Substitutions in a minibinder against a DUF6973 protein

The target was a DUF6973 domain-containing protein from Flavobacteriaceae.

Target sequence: MNLWRQLKSLDISALWALLKLCLRHPFRVIPTIRATRECVSVCDQHFGKRHHRNSPANAFRHALWNYYIARECNMGDTGHSKILEWTKKITDWHEVFSKNDFLAREMDLHNNRLGRLLFGQDPNMEAEEIITLLKSKLTTSIKISSPKELQTADKLTFVHLLDPKIQ

Starting binder sequence: QEEISEEELFELAFKFFSVIFKLAFASSSDDDDDEVEEIMEEAMELAEELEEALEEYREQGGDEGVYLFLKMIFDISLFILEMSRI

Computed backbone of the complex, before any changes:
């Protein structure tokens, strides 16, 4: 009798939403995969296991991820606003359908938006240039503990939560 | 130079999609992090094998319709797999 509960737990609405996004823009799927793979590789190289959960390294990962998706999808004559719209939708899908609590999800959305803002300001940064810029932001990351603190945080400053063990 | 048959390609694709389904169940059920990691590693290995097999099938002159169908489903599945690493 637990098969019915397991089927309901698969999060079919999330899979359907993703399928619709990919079918509308099939040629953006591969560039997004490349961007995601490269982002994880860069983060593993620079942080090892520390770029997981709620740390400033997590903020770095989310910002870099959004920048890389936008850069990889920046092909041909596609306008930057359409590329940033795609980047927002696909990363929002990841954050909205994650099992994170509210504040952690809002933090990730903030850091995602930071990466997109940087692409909007300078879409042509070299790989080392964007990495260096984002690394310089790590020391100024603001620890937040409430939605109000997050709401007042500067849009171009990383935010992070307390140590994962406190959560 | 050994060609890959459509049967071999579909068998590999079925193995990969079965592991993706298994991974979805493990992520949504109980909390065995070691089990999820093992399934993730298996999925990444099969993803590499299937990606190579799909490109070999296309390069040897395989059916374009079969290639496009499997490639699309593979790309979406790989996308889900890679997103889980963020």
């Amino acid at each position: 009798m637990n098969l019915w509960r397991q089927l309901k737990s698969l999060d079919i609405s999330a899979l359907w939403a993703l399928l619709k996004l990919c079918l509308r823009h099939p040629f953006r799927v591969i560039p997004t995969i490349r961007a995601t793979r490269e982002c994880v590789s860069v983060c593993d190289q620079h942080f090892g296991k520390r770029h997981h959960r709620n740390s400033p390294a997590n903020a770095f990962r989310h910002a870099l991820w959004n920048y890389y998706i936008a850069r990889e999808c920046n092909m041909g004559d596609t306008g930057h606003s359409k590329i940033l719209e795609w980047t927002k939708k696909i990363t929002d899908w990841h954050e909205v359908f994650s099992k994170n609590d509210f504040l952690a999800r809002e933090m990730d959305l903030h850091n995602n938006r930071l990466g997109r803002l940087l692409f909007g300001q300078d879409p042509n940064m070299e790989a080392e240039e964007i990495i260096t810029l984002l690394k310089s932001k790590l020391t100024t990351s603001i620890k937040i503990s409430s939605p109000k603190e997050l709401q007042t945080a500067d849009k171009l400053t990383f935010v992070h939560l307390l140590d994962p063990k406190i959560q | 130079q050994e060609e890959i048959s459509e049967e071999e390609l579909f068998e590999l694709a079925f193995k990969f999609f079965s592991v993706i389904f298994k991974l979805a169940f493990a992520s949504s059920s109980d909390d065995d992090d070691d089990e999820v990691e093992e399934i993730m590693e298996e999925a990444m290995e099969l993803a590499e094998e299937l990606e190579e097999a799909l490109e070999e099938y296309r390069e040897q002159g395989g059916d374009e319709g079969v290639y496009l169908f499997l490639k699309m489903i593979f790309d979406i599945s790989l996308f889900i797999l890679e997103m889980s690493r963020i």

All structures and binding outcomes here were predicted by a model, not measured.

The first variant combined F21->L, A24->I, F79->T and I86->Y, and it came out far behind the starting design in the prediction. Originally, F79 on the binder's third helix lay against target L18, T32, I33 and I90, while the terminal I86 nestled among target T36, R61, H62, W65 and H94. Binder positions 21 and 24, on the first helix, made little contact. The variant could not be placed reliably, perhaps because threonine was too polar or tyrosine too large. The starting design remained the current lead.

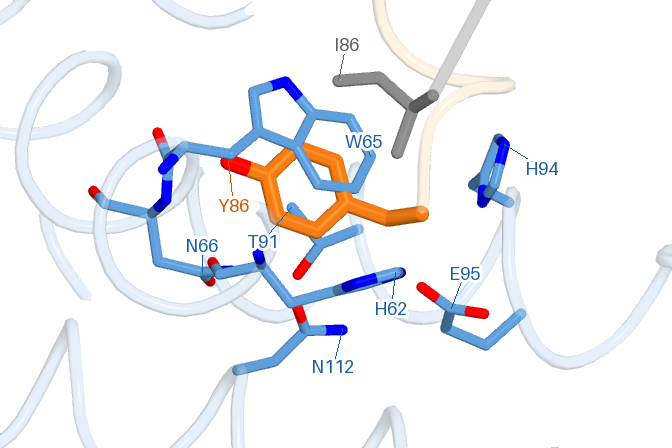
I86->Y, overlaid on the earlier pose, with the old side chain gray, the new one orange and target residues including H62, W65 and H94 blue. These views use one predicted model apiece and draw its polar contacts as dashes; the text follows the consensus of the predictions, so the two can differ.

Together, F25->D and L78->N were expected to hurt. Binder F25, on the first helix, had rested on target Q6, and binder L78, on the third, on target I33. No dependable binding arrangement emerged once both were polar, possibly through lost nonpolar packing.

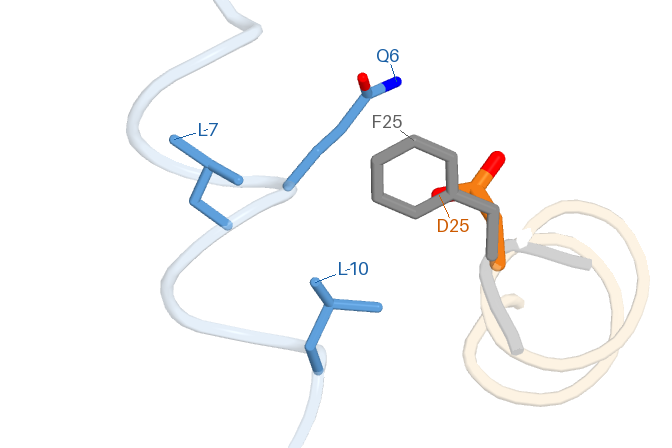
F25->D, overlaid on the earlier pose, near target Q6, L7 and L10.

With I80->T and E82->D on the third helix, predicted binding was weaker. Binder I80 had touched target L18, while E82 lay along target T36 and formed a salt bridge with R37. The shorter replacements may have lacked the reach, but the variant's placement was too uncertain to tell.

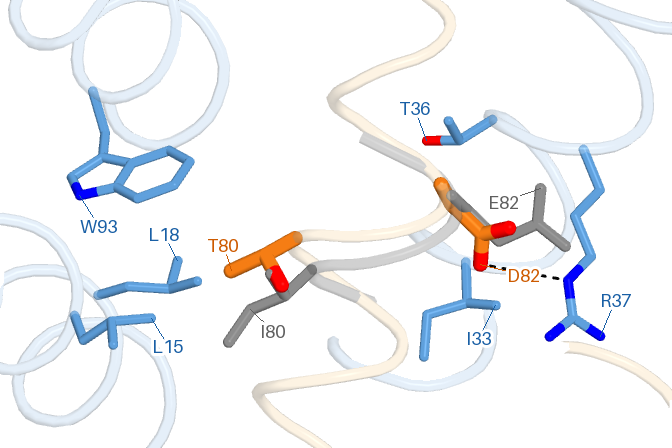
E82->D and I80->T with target L18, I33, T36 and R37.

On its own, I86->L was predicted to be severely damaging. The isoleucine had sat against target H62, W65 and H94, with its backbone hydrogen-bonded to target R61, whereas leucine gave no convincing complex. The two side chains match in size but branch at different carbons, which suggested a site sensitive to shape.

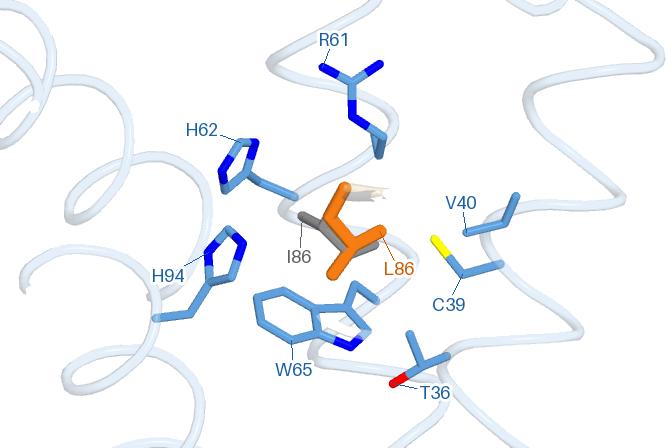
I86->L among target T36, R61, H62, W65 and H94.

The substitution F79->Y fell far behind in the prediction, leaving the binder without a well-defined position. Its added hydroxyl would have faced the largely nonpolar surroundings of target L18, I33 and I90, where it may have lacked both room and a hydrogen-bond partner.

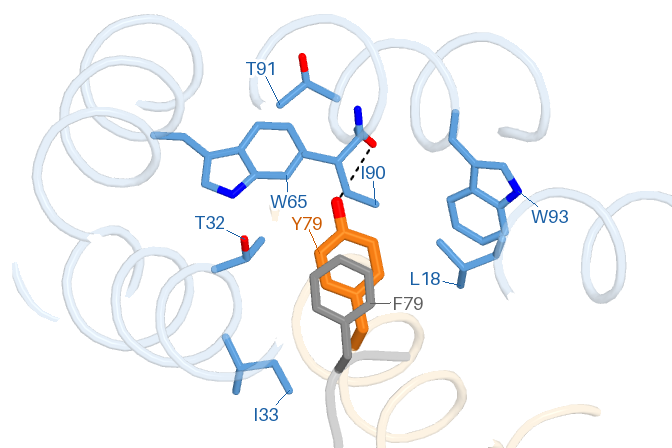
F79->Y beside target L18, T32, I33 and I90.

At the same position, F79->I made predicted binding much stronger. Isoleucine kept target L18 and I33, gave up T32 and I90, and picked up V29. Elsewhere, binder F21 now met target L10, and binder I76 met target L18. A compact nonpolar side chain probably let the helices settle more closely than the ring had. This variant became the current lead.

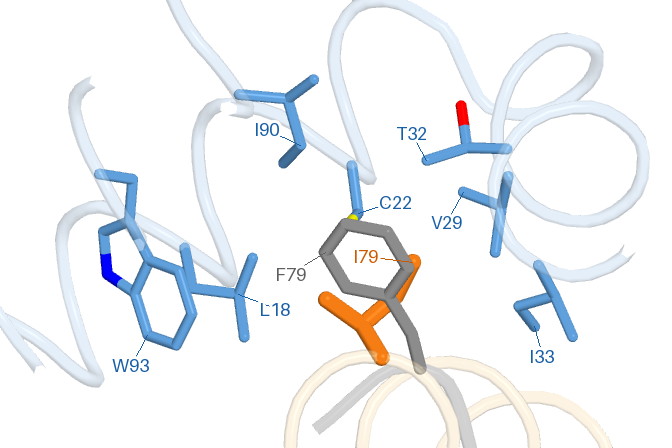
F79->I with target L18, V29, T32, I33 and I90.

The pair F25->G and L78->P was predicted to be damaging. Glycine lost the contacts F25 had with target M1, Q6 and S9, and proline only grazed target I33. The binder shifted, bringing its F10 and F14 onto the target but drawing I79 away from target L18 and V29. Both replacements tend to destabilize helices, which may have contributed.

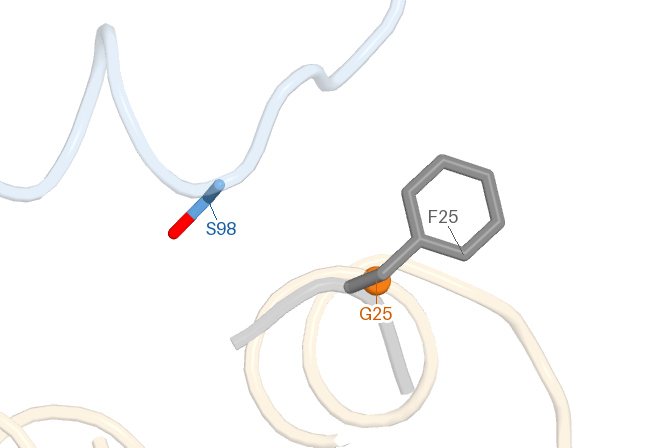
F25->G and target S98, with the old binder overlaid on the new pose.

A variant carrying S27->D, E37->I, E82->K and R85->K was expected to hurt considerably. Binder S27 and E37 had hardly engaged the target, but E82 had paired with target R37, and R85 had leaned on target V40. No reliable complex was obtained. Repulsion between the new K82 and target R37 was one plausible cause, though it was not isolated.

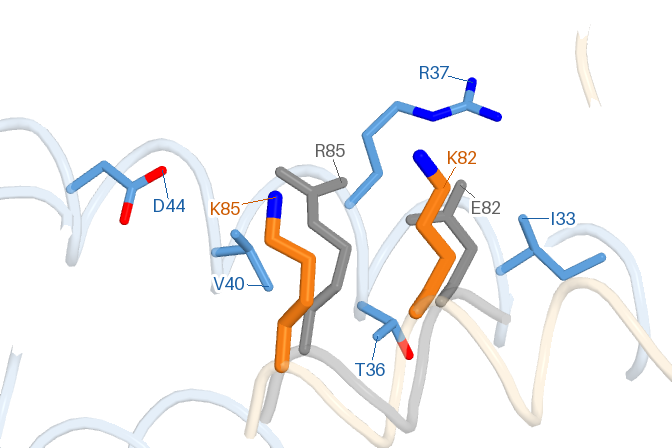
E82->K and R85->K near target T36, R37, V40 and D44.

Next, E37->N, I76->L, I80->L and I86->V came out behind the current lead in the prediction. Binder position 37, on the second helix, stayed out of contact. L76 traded target L18 for L19, and L80 spread onto target L15, W93 and F97, while binder I79 lost target L18. V86 made a backbone hydrogen bond to target R61 and kept most of the terminal contacts, but no longer reached target T36. The setback could not be assigned to any one change.

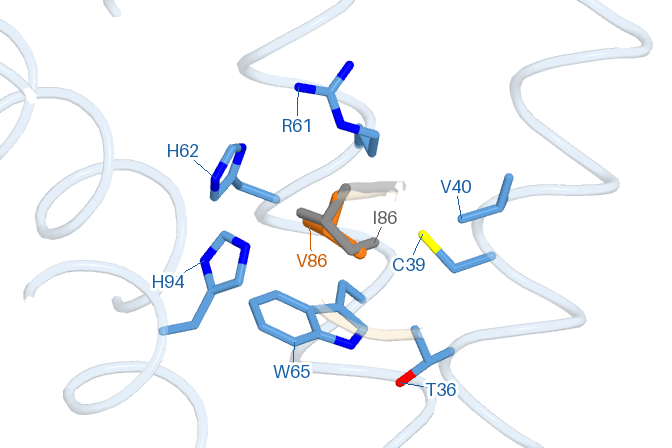
I86->V among target T36, R61, H62, W65 and H94.

After A24->M and I76->E, predicted binding was far weaker. Methionine reached target L15 and F97, and glutamate hydrogen-bonded to the backbone of target L19. However, position 76 lost target C22, and binder I86 lost target H94. The cost of placing a charge among leucines may have outweighed the added contacts.

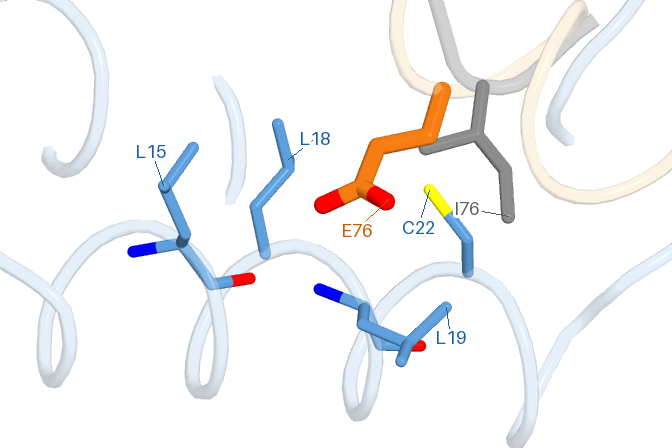
I76->E beside target L15, L18, L19 and C22.

The combination of D33->E, D75->F, L78->I and I80->A was predicted to be highly damaging. Binder position 33 stayed clear of the target, and position 78 still met target I33. F75 lay against target V29 and I30, which aspartate had only brushed, but A80 nearly let go of target L18, and the binder moved. The new ring apparently could not offset the other changes, including the lost bulk at position 80.

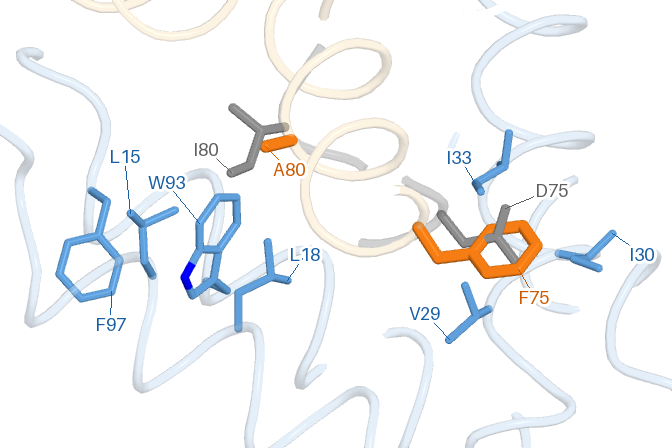
D75->F and I80->A with target L18, V29, I30 and I33.

Introducing S28->Q and M72->F was expected to help. On the first helix, serine had scarcely reached target K99, whereas glutamine lay against both F97 and K99. On the third, phenylalanine turned a glancing contact with target L23 into packing on C22 and L23. Both seemed to fill space at the edges of the interface, and either could have supplied the gain. The two were carried forward in the current lead.

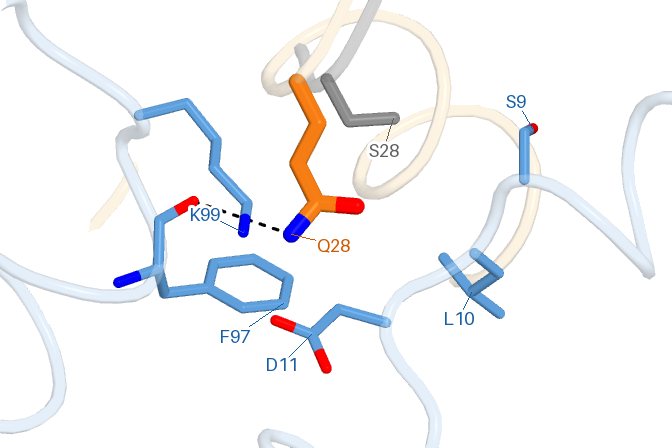
S28->Q near target S9, L10, D11, F97 and K99.

The substitutions E82->V and R85->E were predicted to be tolerated, with essentially no change. Valine gave up the salt bridge to target R37 but still touched T36 and R37 and added I33, while E85 rested on target V40 as arginine had. The salt bridge therefore looked dispensable, at least in this pairing. The current lead was left as it was.

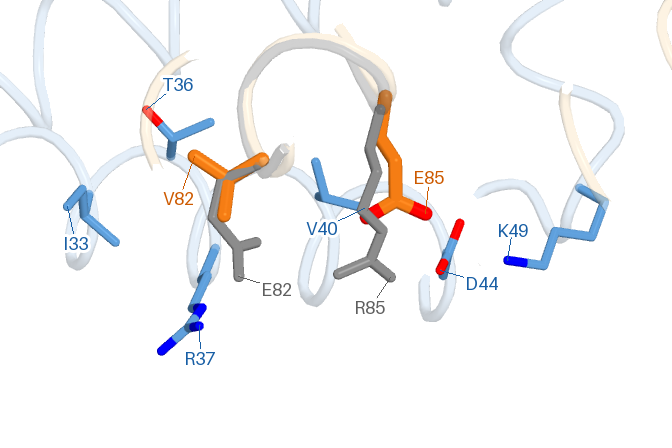
E82->V and R85->E with target I33, T36, R37 and V40.

Pairing D75->Y with I80->L weakened predicted binding. Tyrosine settled on target I30 and I33, leucine added target L15 and F97 to the existing L18 contact, and binder M83 gained target I90. These broader contacts did not explain the decline.

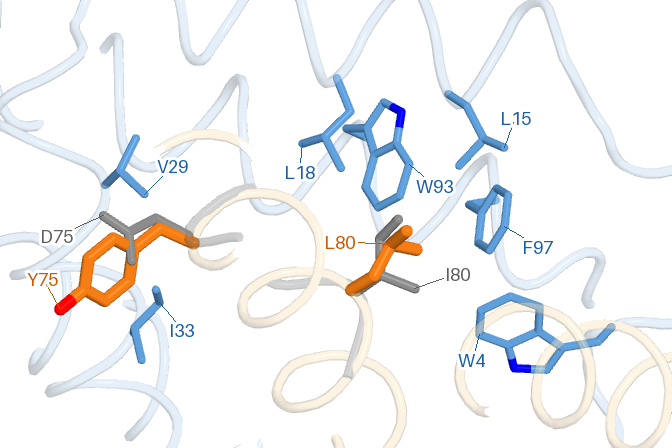
I80->L and D75->Y with target L15, L18, V29, I33 and F97.

Made together, F17->L, F25->K, E82->V and M83->T came out ahead in the prediction. Binder position 17 had no lasting contact either way, and K25 kept target S9 while releasing M1 and Q6. V82 again exchanged the salt bridge for contact with target I33. T83 retained target W65 and H94 but left W93, and binder I80 gained target W93 and F97. The smaller threonine may have made room for this, although no substitution could be credited alone. All four entered the current lead.

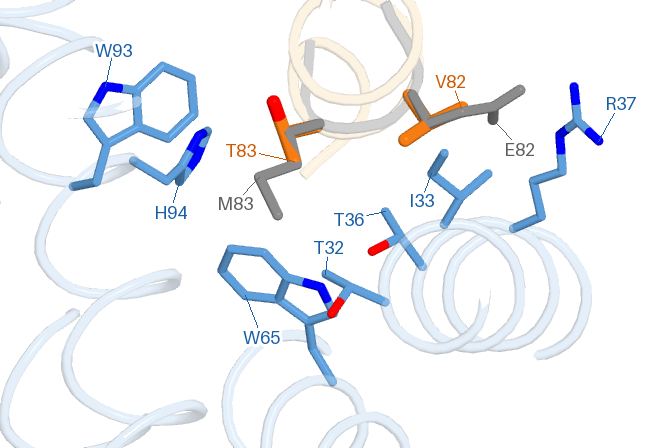
M83->T and E82->V among target I33, T36, R37, W65, W93 and H94.

The set A24->S, E37->G, I79->E and I86->E was expected to hurt greatly. Binder A24 had touched target F97, and E37 had just skimmed target K49. I79 had sat among target L18, V29, I33 and W93, and I86 in the site around target W65. The variant found no trustworthy placement, most plausibly because two charges would have been buried where isoleucines had fitted.

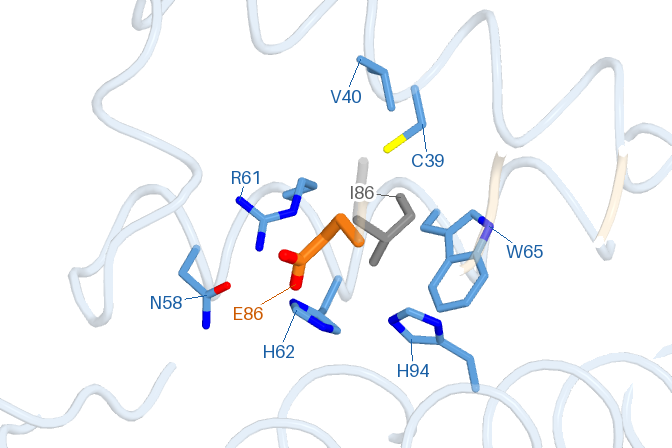
I86->E, overlaid on the earlier pose, near target R61, H62, W65 and H94.

With F72->Y, I79->F, I80->L and V82->N, the design dropped far behind in the prediction. Y72 hydrogen-bonded to the backbone of target L19 and L23, and L80 kept the same partners as isoleucine. F79 exchanged target V29 for T32 and I90, while N82 held only target T36. On the first helix, K25 lost target S9 and Q28 lost target F97. Given the earlier single substitution at position 79, the returning ring was a likely contributor.

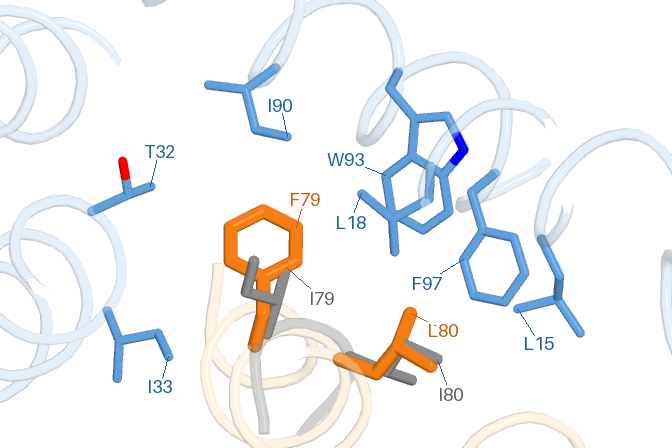
I79->F and I80->L with target L18, T32, I33, I90, W93 and F97.

The best design overall carried F17->L, F25->K, S28->Q, M72->F, F79->I, E82->V and M83->T. Its predicted binding was much stronger than that of the starting design, and its interface was modelled with confidence.

Final binder sequence: QEEISEEELFELAFKFLSVIFKLAKASQSDDDDDEVEEIMEEAMELAEELEEALEEYREQGGDEGVYLFLKFIFDISLIILVTSRI

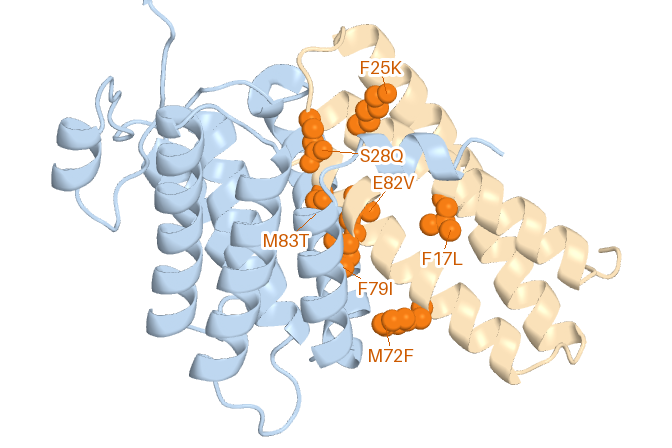
The final complex, with the target pale blue, the binder pale orange and side chains that differ from the start as orange spheres.

The predictions favored a binder whose third helix laid a mostly nonpolar face along target L18, C22, V29, I33 and W93. The clearest preferences were for isoleucine at binder position 79, over an aromatic ring, and isoleucine at position 86, against target T36, R61, H62, W65 and H94, where even leucine fared badly. Binder I76, L78 and I80 also seemed best retained, though they were only changed in combinations. Position 82 accepted valine or glutamate, position 83 threonine or methionine, and position 85 arginine or, alongside V82, glutamate. In the final model, R85 formed a salt bridge with target D44.

Around this core, the predictions favored binder F72 against target C22 and L23 together with Q28 against target F97 and K99, while binder F21 covered target L3, Q6, L7 and L10. They disfavored variants that put charged or polar groups at binder positions 76, 78, 79, 80 or 86, alanine at 80, lysine at 82, or glycine and proline in the contacting helices. Extra contacts alone were an unreliable guide, since several variants gained them and still had weaker predicted binding.